The target is a WYL domain-containing protein from Tsuneonella, possibly a single domain of it.

Target sequence: MHNPADDTVTRIALCTLAIERRAAIKARYNGAEVELHPHQLVDRNGTPYLRAANPAKARRIDEAPALGFFHLGGLSDLTLCGHSFEPLSAESTAPARETDTVLATL

Starting binder sequence: QETLEERLLNRELFREALRYLERMAERAYRRFRRRRISFREFRKRLRILLKKFLDFVESGADRELAREFRRRLFRFFRRVLNRRRQ

Predicted complex (target, then binder):
């Protein structure tokens, strides 16, 4: 059975909306369900990547997770969660490469 | 039966998908004009974008929106390719 929500354009559109709404997303990545806080979506040489925090990676109450760099094709079963998130500070994130096309950003 | 919220979300997804396609096609066109890529490479990038967009349209649940989307896709690619002939 084919899942239409797994096509590239749908993933891009969903991630873009999540960034615009500051909404958390739920997806499967490397066989595990993850919640991500999407900050930026870029296209790098024709391949889309999502820059997002995974709150489960922060083990301490005062420690913010770093932004991960997720190949969008590796995120399946992508859905919007019903809640928002607090973005990381700009000082906590590296800038996008000059050659990247920024599709969406906080 | 499709709720109002679902219809609004689908329209937003359609618009974001089209915006993505337009941005990527525009980027490819600028690189071709600036001689950063050949015409062959430009056409290849457009063909890849077309396939991505058609996959999205075929996966959509709203058949009326998919038909409208397909028409816009065809006009968009014709417009971009015609800029090359100038």
């Amino acid at each position: 059975m084919h899942n239409p929500a797994d096509d590239t354009v749908t993933r891009i559109a969903l991630c873009t909306l999540a960034i615009e709404r500051r909404a958390a997303i739920k997806a499967r990545y490397n066989g595990a369900e993850v919640e991500l806080h999407p900050h930026q979506l870029v296209d790098r040489n024709g391949t889309p990547y999502l820059r997002a925090a995974n709150p489960a990676k922060a083990r301490r109450i005062d420690e913010a997770p770093a932004l991960g760099f997720f190949h969008l094709g590796g995120l399946s079963d992508l859905t919007l969660c019903g809640h928002s998130f607090e973005p990381l500070s700009a000082e906590s994130t590296a800038p996008a490469r000059e050659t990247d096309t920024v599709l969406a950003t906080l | 039966q499709e709720t109002l919220e679902e219809r609004l979300l689908n329209r937003e997804l359609f618009r974001e998908a089209l915006r993505y396609l337009e941005r990527m096609a525009e980027r490819a066109y600028r690189r071709f004009r600036r001689r950063r890529i050949s015409f062959r490479e430009f056409r290849k990038r457009l063909r890849i974008l077309l396939k991505k967009f058609l996959d999205f349209v075929e996966s959509g649940a709203d058949r009326e929106l998919a038909r409208e989307f397909r028409r816009r896709l065809f006009r968009f690619f014709r417009r971009v390719l015609n800029r090359r002939r100038q």

Each effect reported here rests on a model's assessment of the interface, so structures and outcomes alike are computed rather than measured.

## Mutant 1: positions 9 and 13

Leu9→Ala/Leu13→Phe alters the binder's first helix, where Leu9 grazes target Leu17 and Arg21 and Leu13 packs against target Ala13 and Leu14. The modelled interface deteriorates sharply, and the binder can no longer be placed with confidence. Lost hydrophobic cover at position 9 or crowding by the ring at position 13 could be responsible.

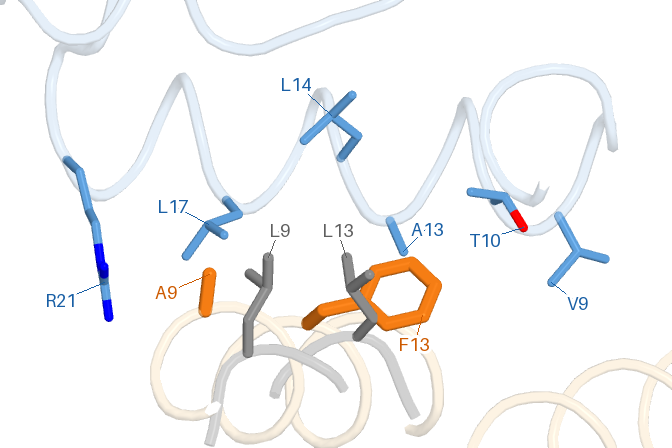
Leu9→Ala/Leu13→Phe near target Ala13, Leu14, Leu17 and Arg21, with old side chains in gray, new ones in orange and target residues in blue. In every panel, a dashed line is a polar contact in that particular model; the text follows the consensus of the predictions, so the two can differ.

## Mutant 2: positions 13 and 23

Leu13→Gly/Arg23→Lys again starts from the original binder. Leu13 rests on target Ala13 and Leu14, while Arg23 hydrogen-bonds to the backbone of target Val102 and Leu103 and packs against the latter. The pair is predicted to be very damaging, and no reliable pose emerges. Glycine gives up the packing and tends to loosen a helix, while lysine lacks arginine's broad hydrogen-bonding group. Either may matter.

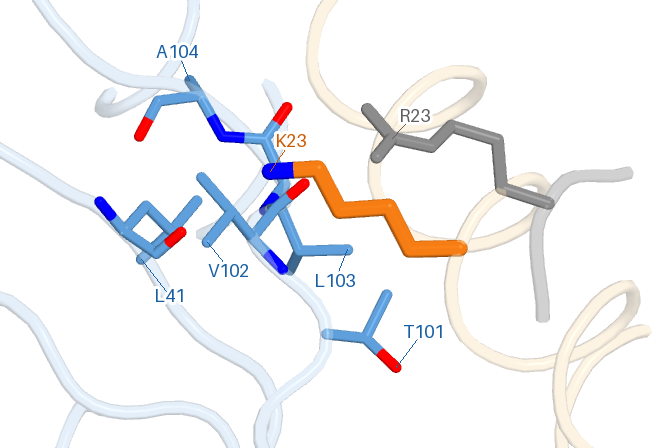
Arg23→Lys, laid onto the parent's pose, beside target Thr101, Val102 and Leu103.

## Mutant 3: position 56

Phe56→Thr falls in the binder's second helix, where the phenylalanine lies against target Val9 and Thr10. The modelled interface improves, and this mutant becomes the parent. Thr56 only brushes Val9, and a salt bridge from binder Arg19 to target Glu20 drops out. The contacts do not explain the gain, though a smaller side chain may let the binder settle more easily against the target helix.

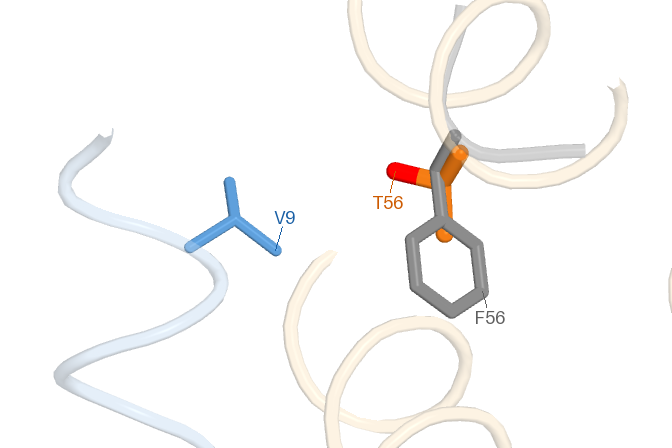
Phe56→Thr near target Val9, with the old binder laid onto the new pose.

## Mutant 4: position 2

Glu2→Phe changes a loop residue at the binder's N-terminus that has no lasting contact with the target. It is predicted to diminish binding, so the parent stays. The phenylalanine finds no steady partner either. Elsewhere, binder Arg27 trades its packing on target Thr101 for a salt bridge with target Asp43, and binder Thr56 gains a hydrogen bond to target Asp7. These shifts offer no clear reason for the decline.

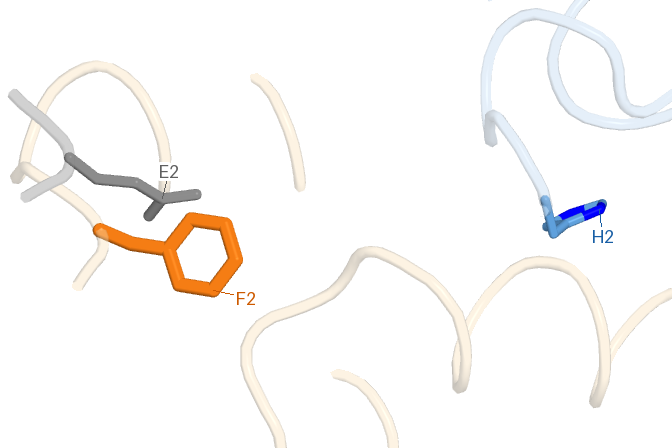
Glu2→Phe, shown with target His2.

## Mutant 5: positions 9 and 21

Leu9→Met/Leu21→Met replaces two lightly engaged leucines in the binder's first helix. Leu9 skims target Leu17, Arg21 and Leu80, and Leu21 just reaches target Val9. Predicted binding falls steeply, with no dependable placement of the binder. Such light contacts hardly account for this. One or both leucines may also support the binder's own fold in a way that the more flexible methionine cannot.

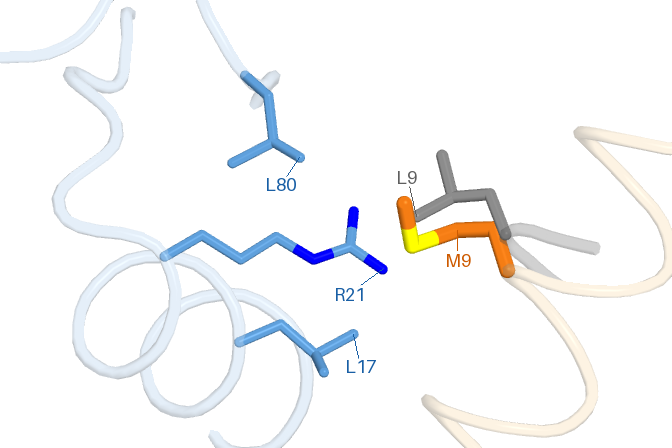
Leu9→Met beside target Leu17, Arg21 and Leu80.

## Mutant 6: positions 12 and 16

Glu12→Gln/Glu16→Leu removes two negative charges from the binder's first helix. Glu12 packs on target Leu17 and forms a salt bridge with target Arg21. Glu16 lies over target Ala13 and Thr16, close to the like charge of target Glu20.

The pair is predicted to be advantageous and is carried forward alongside Thr56. Gln12 keeps the Leu17 contact without the salt bridge, and Leu16 packs on target Ala13, Thr16 and Leu17. Relieving repulsion while covering a largely nonpolar patch is a plausible reason, although the two substitutions are not tested apart.

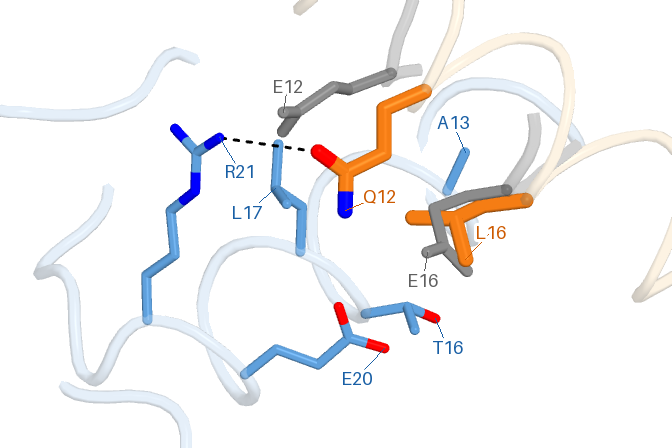
Glu12→Gln/Glu16→Leu facing target Ala13, Thr16, Leu17, Glu20 and Arg21.

## Mutant 7: positions 16 and 17

Leu16→Ala/Ala17→Asp changes the binder leucine that now covers target Ala13, Thr16 and Leu17, along with its neighbor, which lightly touches target Val9 and Ala13. The modelled interface deteriorates severely and the pose becomes uncertain. Alanine would leave much of the patch uncovered, and aspartate would press a charge against nonpolar side chains. Both are plausible causes.

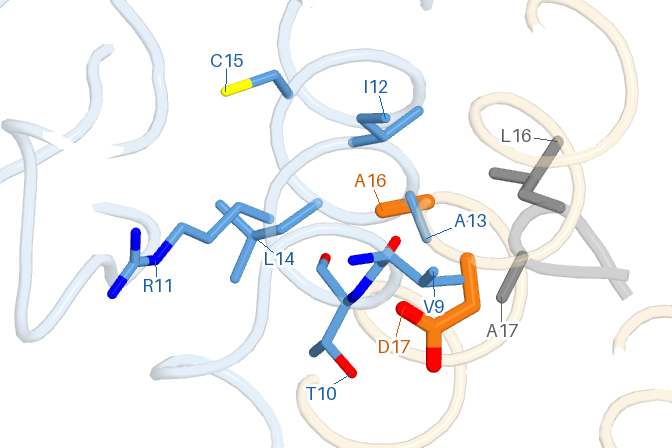
Leu16→Ala/Ala17→Asp, laid onto the parent's pose, along the target stretch from Val9 to Cys15.

## Mutant 8: positions 16 and 27

In Leu16→Ile/Arg27→Tyr, the outgoing leucine sits on target Ala13, Thr16 and Leu17, and the arginine both packs against and hydrogen-bonds to target Thr101. This combination is predicted to diminish binding and is dropped. Ile16 retains the same partners, whereas Tyr27 makes only glancing contact with Thr101. The missing hydrogen bond is the more visible loss, but isoleucine's different branching could also contribute.

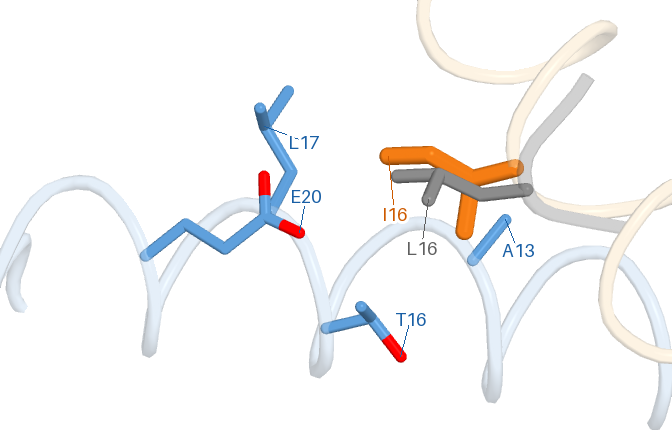
Leu16→Ile against target Ala13, Thr16, Leu17 and Glu20.

## Mutant 9: positions 16 and 27 again

Leu16→Ile/Arg27→Asp replaces the same two binder residues, the leucine on target Ala13, Thr16 and Leu17 and the arginine bonded to target Thr101. The pair is predicted to be tolerated, with essentially no change, and the parent is retained.

Ile16 again holds the patch. Asp27 hydrogen-bonds to Thr101, as binder Arg31 now does too, while binder Arg23 loses its packing on target Leu103. Since this mutant differs from the previous one only at position 27, aspartate appears to suit that site better than tyrosine. Hydrogen bonding to Thr101 may count for more than the sign of the charge.

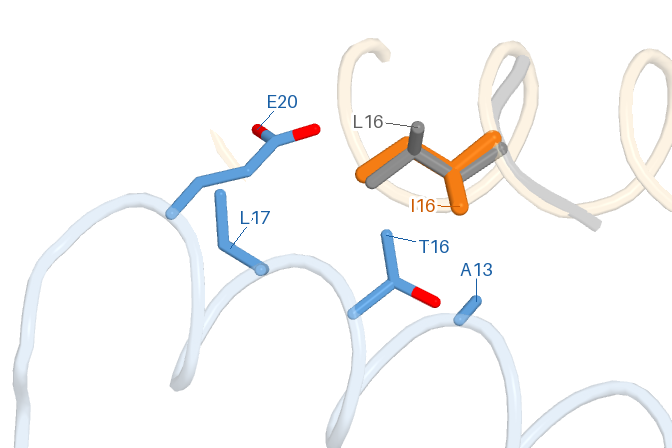
Leu16→Ile with target Ala13, Thr16, Leu17 and Glu20 nearby.

## Mutant 10: position 16

Leu16→Arg puts a positive charge in place of the binder leucine covering target Ala13, Thr16 and Leu17. It is predicted to diminish binding greatly. Arg16 keeps all three contacts and even forms a salt bridge with target Glu20, though binder Arg23 no longer packs on target Leu103. With glutamate, arginine, leucine and isoleucine now compared, the site seems to prefer a nonpolar side chain to either charge, perhaps because partly burying a charge costs more than an ion pair returns.

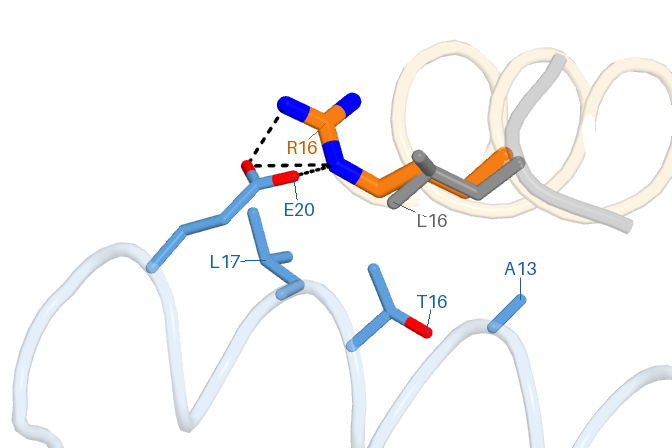
Leu16→Arg among target Ala13, Thr16, Leu17 and Glu20.

## Mutant 11: position 9

Leu9→Glu acts on the binder leucine that lightly contacts target Leu17 and Arg21. A large deterioration of the modelled interface follows, even though Glu9 forms a salt bridge with Arg21. This single substitution shows that Leu9 matters more than its sparse contacts suggest. It may shield the edge of the hydrophobic interface or steady the binder itself, which would also fit the earlier mutants carrying alanine or methionine here.

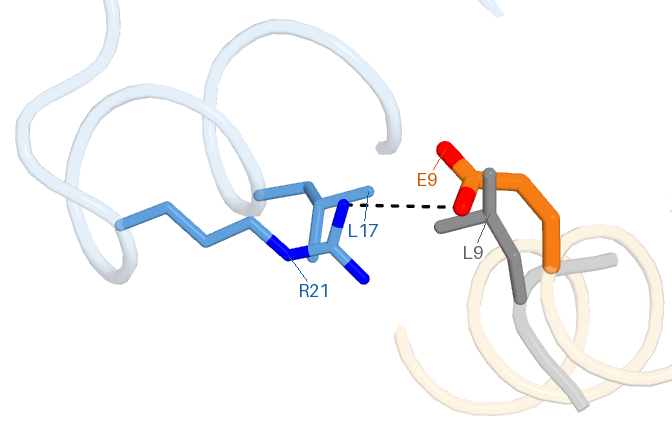
Leu9→Glu next to target Leu17 and Arg21.

## Mutant 12: position 21

Leu21→Trp enlarges a binder side chain that packs against target Val9 in the current parent. The substitution is predicted to be highly damaging. Trp21 makes no consistent contact with the target, so the added bulk comes with the loss of the Val9 contact. The site probably needs a close fit to leucine's shape, consistent with the earlier mutant containing Met21.

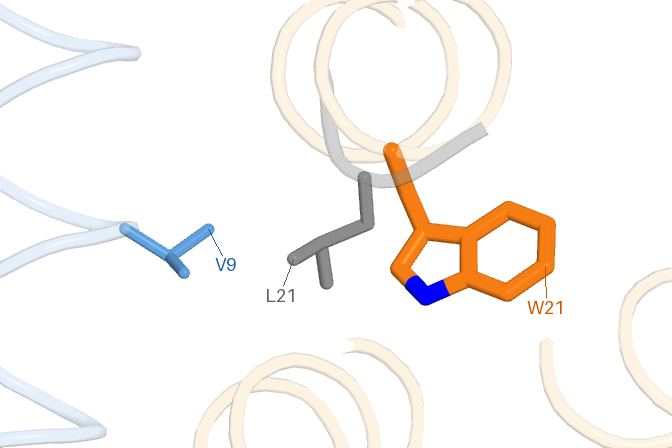
Leu21→Trp and target Val9.

## Mutant 13: positions 16 and 63

Leu16→Arg/Arg63→Pro combines a change at the leucine on target Ala13, Thr16 and Leu17 with one in the binder's third helix, where Arg63 has no steady target partner. The modelled interface deteriorates drastically, leaving no trustworthy pose. Arg16 is already very unfavorable alone. Proline may add to the problem by disturbing the helix, but its share cannot be established.

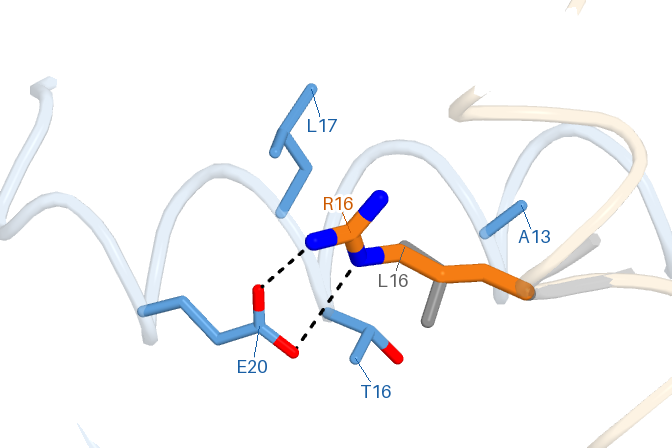
Leu16→Arg shown against target Ala13, Thr16, Leu17 and Glu20.

## Mutant 14: positions 17 and 21

Ala17→Val/Leu21→Trp adds bulk at two binder positions one helical turn apart. Ala17 grazes target Val9 and Ala13, and Leu21 rests on Val9. Binding is predicted to be much weaker, and the model cannot settle on a pose. Trp21 alone could account for a large loss, so this says little about valine beyond its failure to compensate.

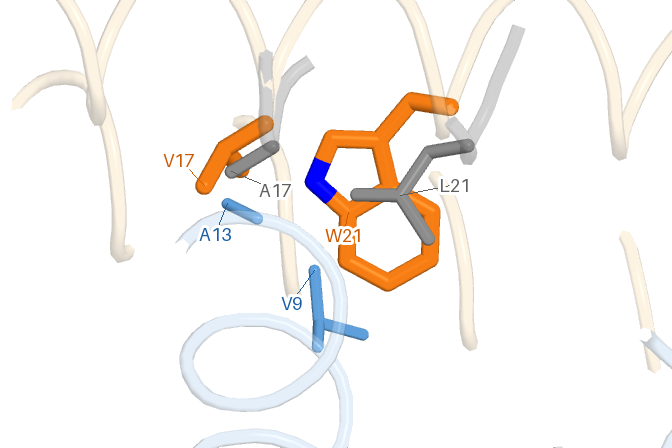
Ala17→Val/Leu21→Trp opposite target Val9 and Ala13.

## Mutant 15: positions 20 and 60

Tyr20→Ile/Gly60→Ala changes a first-helix tyrosine that packs on target Val9, Ile12 and Leu103, together with a binder loop glycine that makes no regular target contact. The pair is predicted to boost binding substantially, and it becomes the new parent.

The pose shifts. Ile20 packs on target Ile12, Thr16, Leu41 and Leu103, spanning the target's helix and neighboring strands. Binder Met24 gains contacts with target Pro48 and Leu103, and binder Arg27 now packs against target Asp43. In exchange, binder Leu16 leaves target Ala13, and binder Arg23 loses its hydrogen bond to the backbone of target Val102.

A compact aliphatic side chain probably fits this hydrophobic hollow better than tyrosine does, letting the helix reseat. Ala60 still has no steady target contact, but it could help by stiffening its loop, so the gain belongs to the pair.

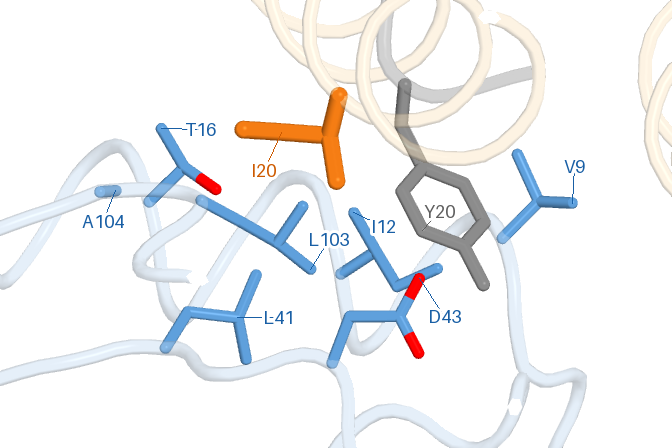
Tyr20→Ile amid target Val9, Ile12, Thr16, Leu41 and Leu103.

## Mutant 16: positions 17 and 23

Ala17→Ile/Arg23→Tyr is made on the reseated parent. There, binder Ala17 lies just within reach of target Met1, Val9, Ile12 and Ala13, and binder Arg23 packs on target Leu103 and hydrogen-bonds to its backbone. The pair is predicted to be severely damaging, with no convincing pose. Isoleucine may be too large for the space around position 17, and tyrosine may be unable to reproduce the backbone bond.

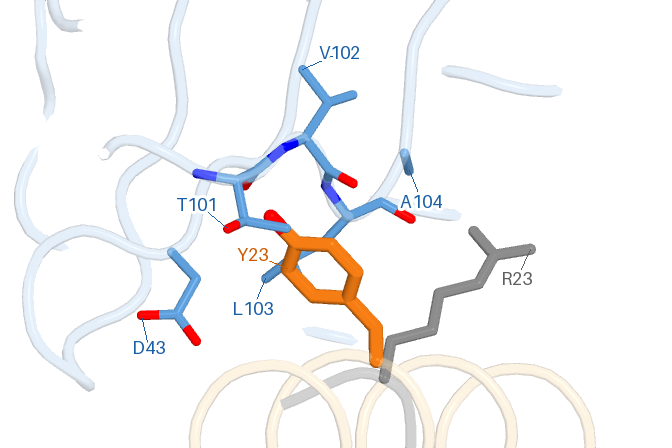
Arg23→Tyr, laid onto the parent's pose, near target Asp43, Thr101, Val102 and Leu103.

## Mutant 17: positions 16 and 31

Leu16→Asn/Arg31→Lys replaces the binder leucine packed on target Thr16 and Leu17 and an arginine in slight contact with target Asn45. The modelled interface deteriorates heavily, and the binder's position is no longer well defined. A short polar side chain at position 16 is the likelier cause, given that site's apparent taste for hydrophobic residues, though a contribution from Lys31 cannot be excluded.

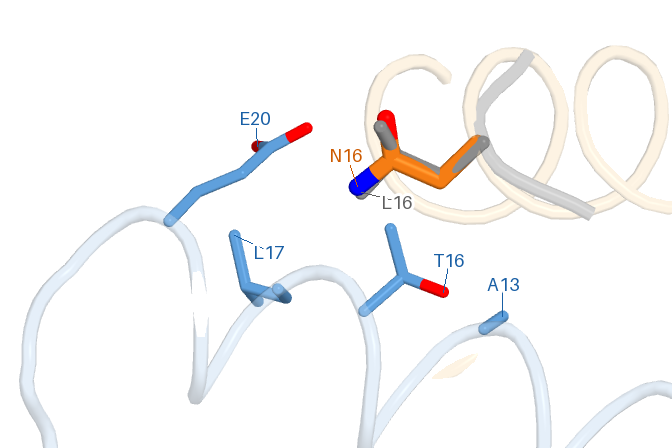
Leu16→Asn beside target Ala13, Thr16, Leu17 and Glu20.

## The resulting design

The best design overall is mutant 15, which carries Glu12→Gln/Glu16→Leu/Tyr20→Ile/Phe56→Thr/Gly60→Ala. Its interface is modelled with confidence and is predicted to be far better than that of the starting binder.

Final sequence: QETLEERLLNRQLFRLALRILERMAERAYRRFRRRRISFREFRKRLRILLKKFLDTVESAADRELAREFRRRLFRFFRRVLNRRRQ

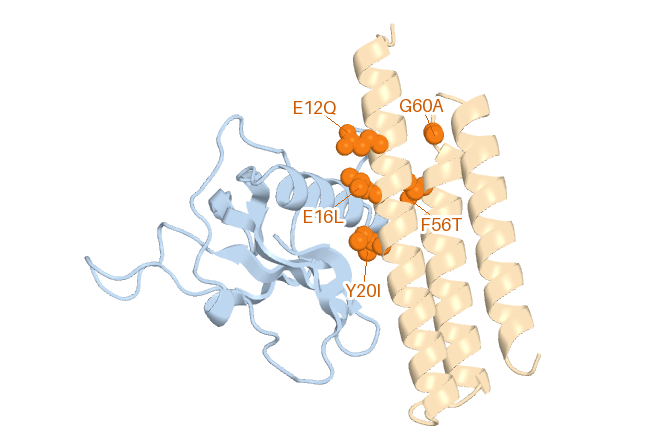
The whole final complex, with the target in pale blue, the binder in pale orange and the side chains that differ from the start as orange spheres.

## What this target wants

The predictions favor a binder helix that lays moderately sized aliphatic side chains along the target's helix and adjoining strands. Binder Leu13 covers target Met1, Ala13, Leu14 and Leu17, binder Leu16 covers target Thr16 and Leu17, and binder Ile20 fills the hollow between target Ile12, Thr16, Leu41 and Leu103. Binder Met24 extends this surface to target Pro48. Isoleucine also appears acceptable at position 16. On the second helix, threonine is favored over phenylalanine at position 56, where it ends up against target Met1 and Val9 and hydrogen-bonds to target Asp7.

Polar contacts border this core. Binder Arg23 bonds to the backbone of target Leu103, and binder Arg27 engages target Asp43, Thr99 and Thr101, although aspartate there is tolerated alongside Ile16. In the final model, binder Arg19 again pairs with target Glu20, and binder Asn10 bonds to the backbone of target His2.

The predictions also favor keeping binder Leu9 and Leu21 despite their modest contacts. Leu13, Ala17 and Arg23 are prudent to retain, though they were only ever changed in double mutants. The substitutions to avoid most clearly are tryptophan at position 21 and charged residues at positions 9 and 16, where even a new salt bridge comes with much weaker predicted binding.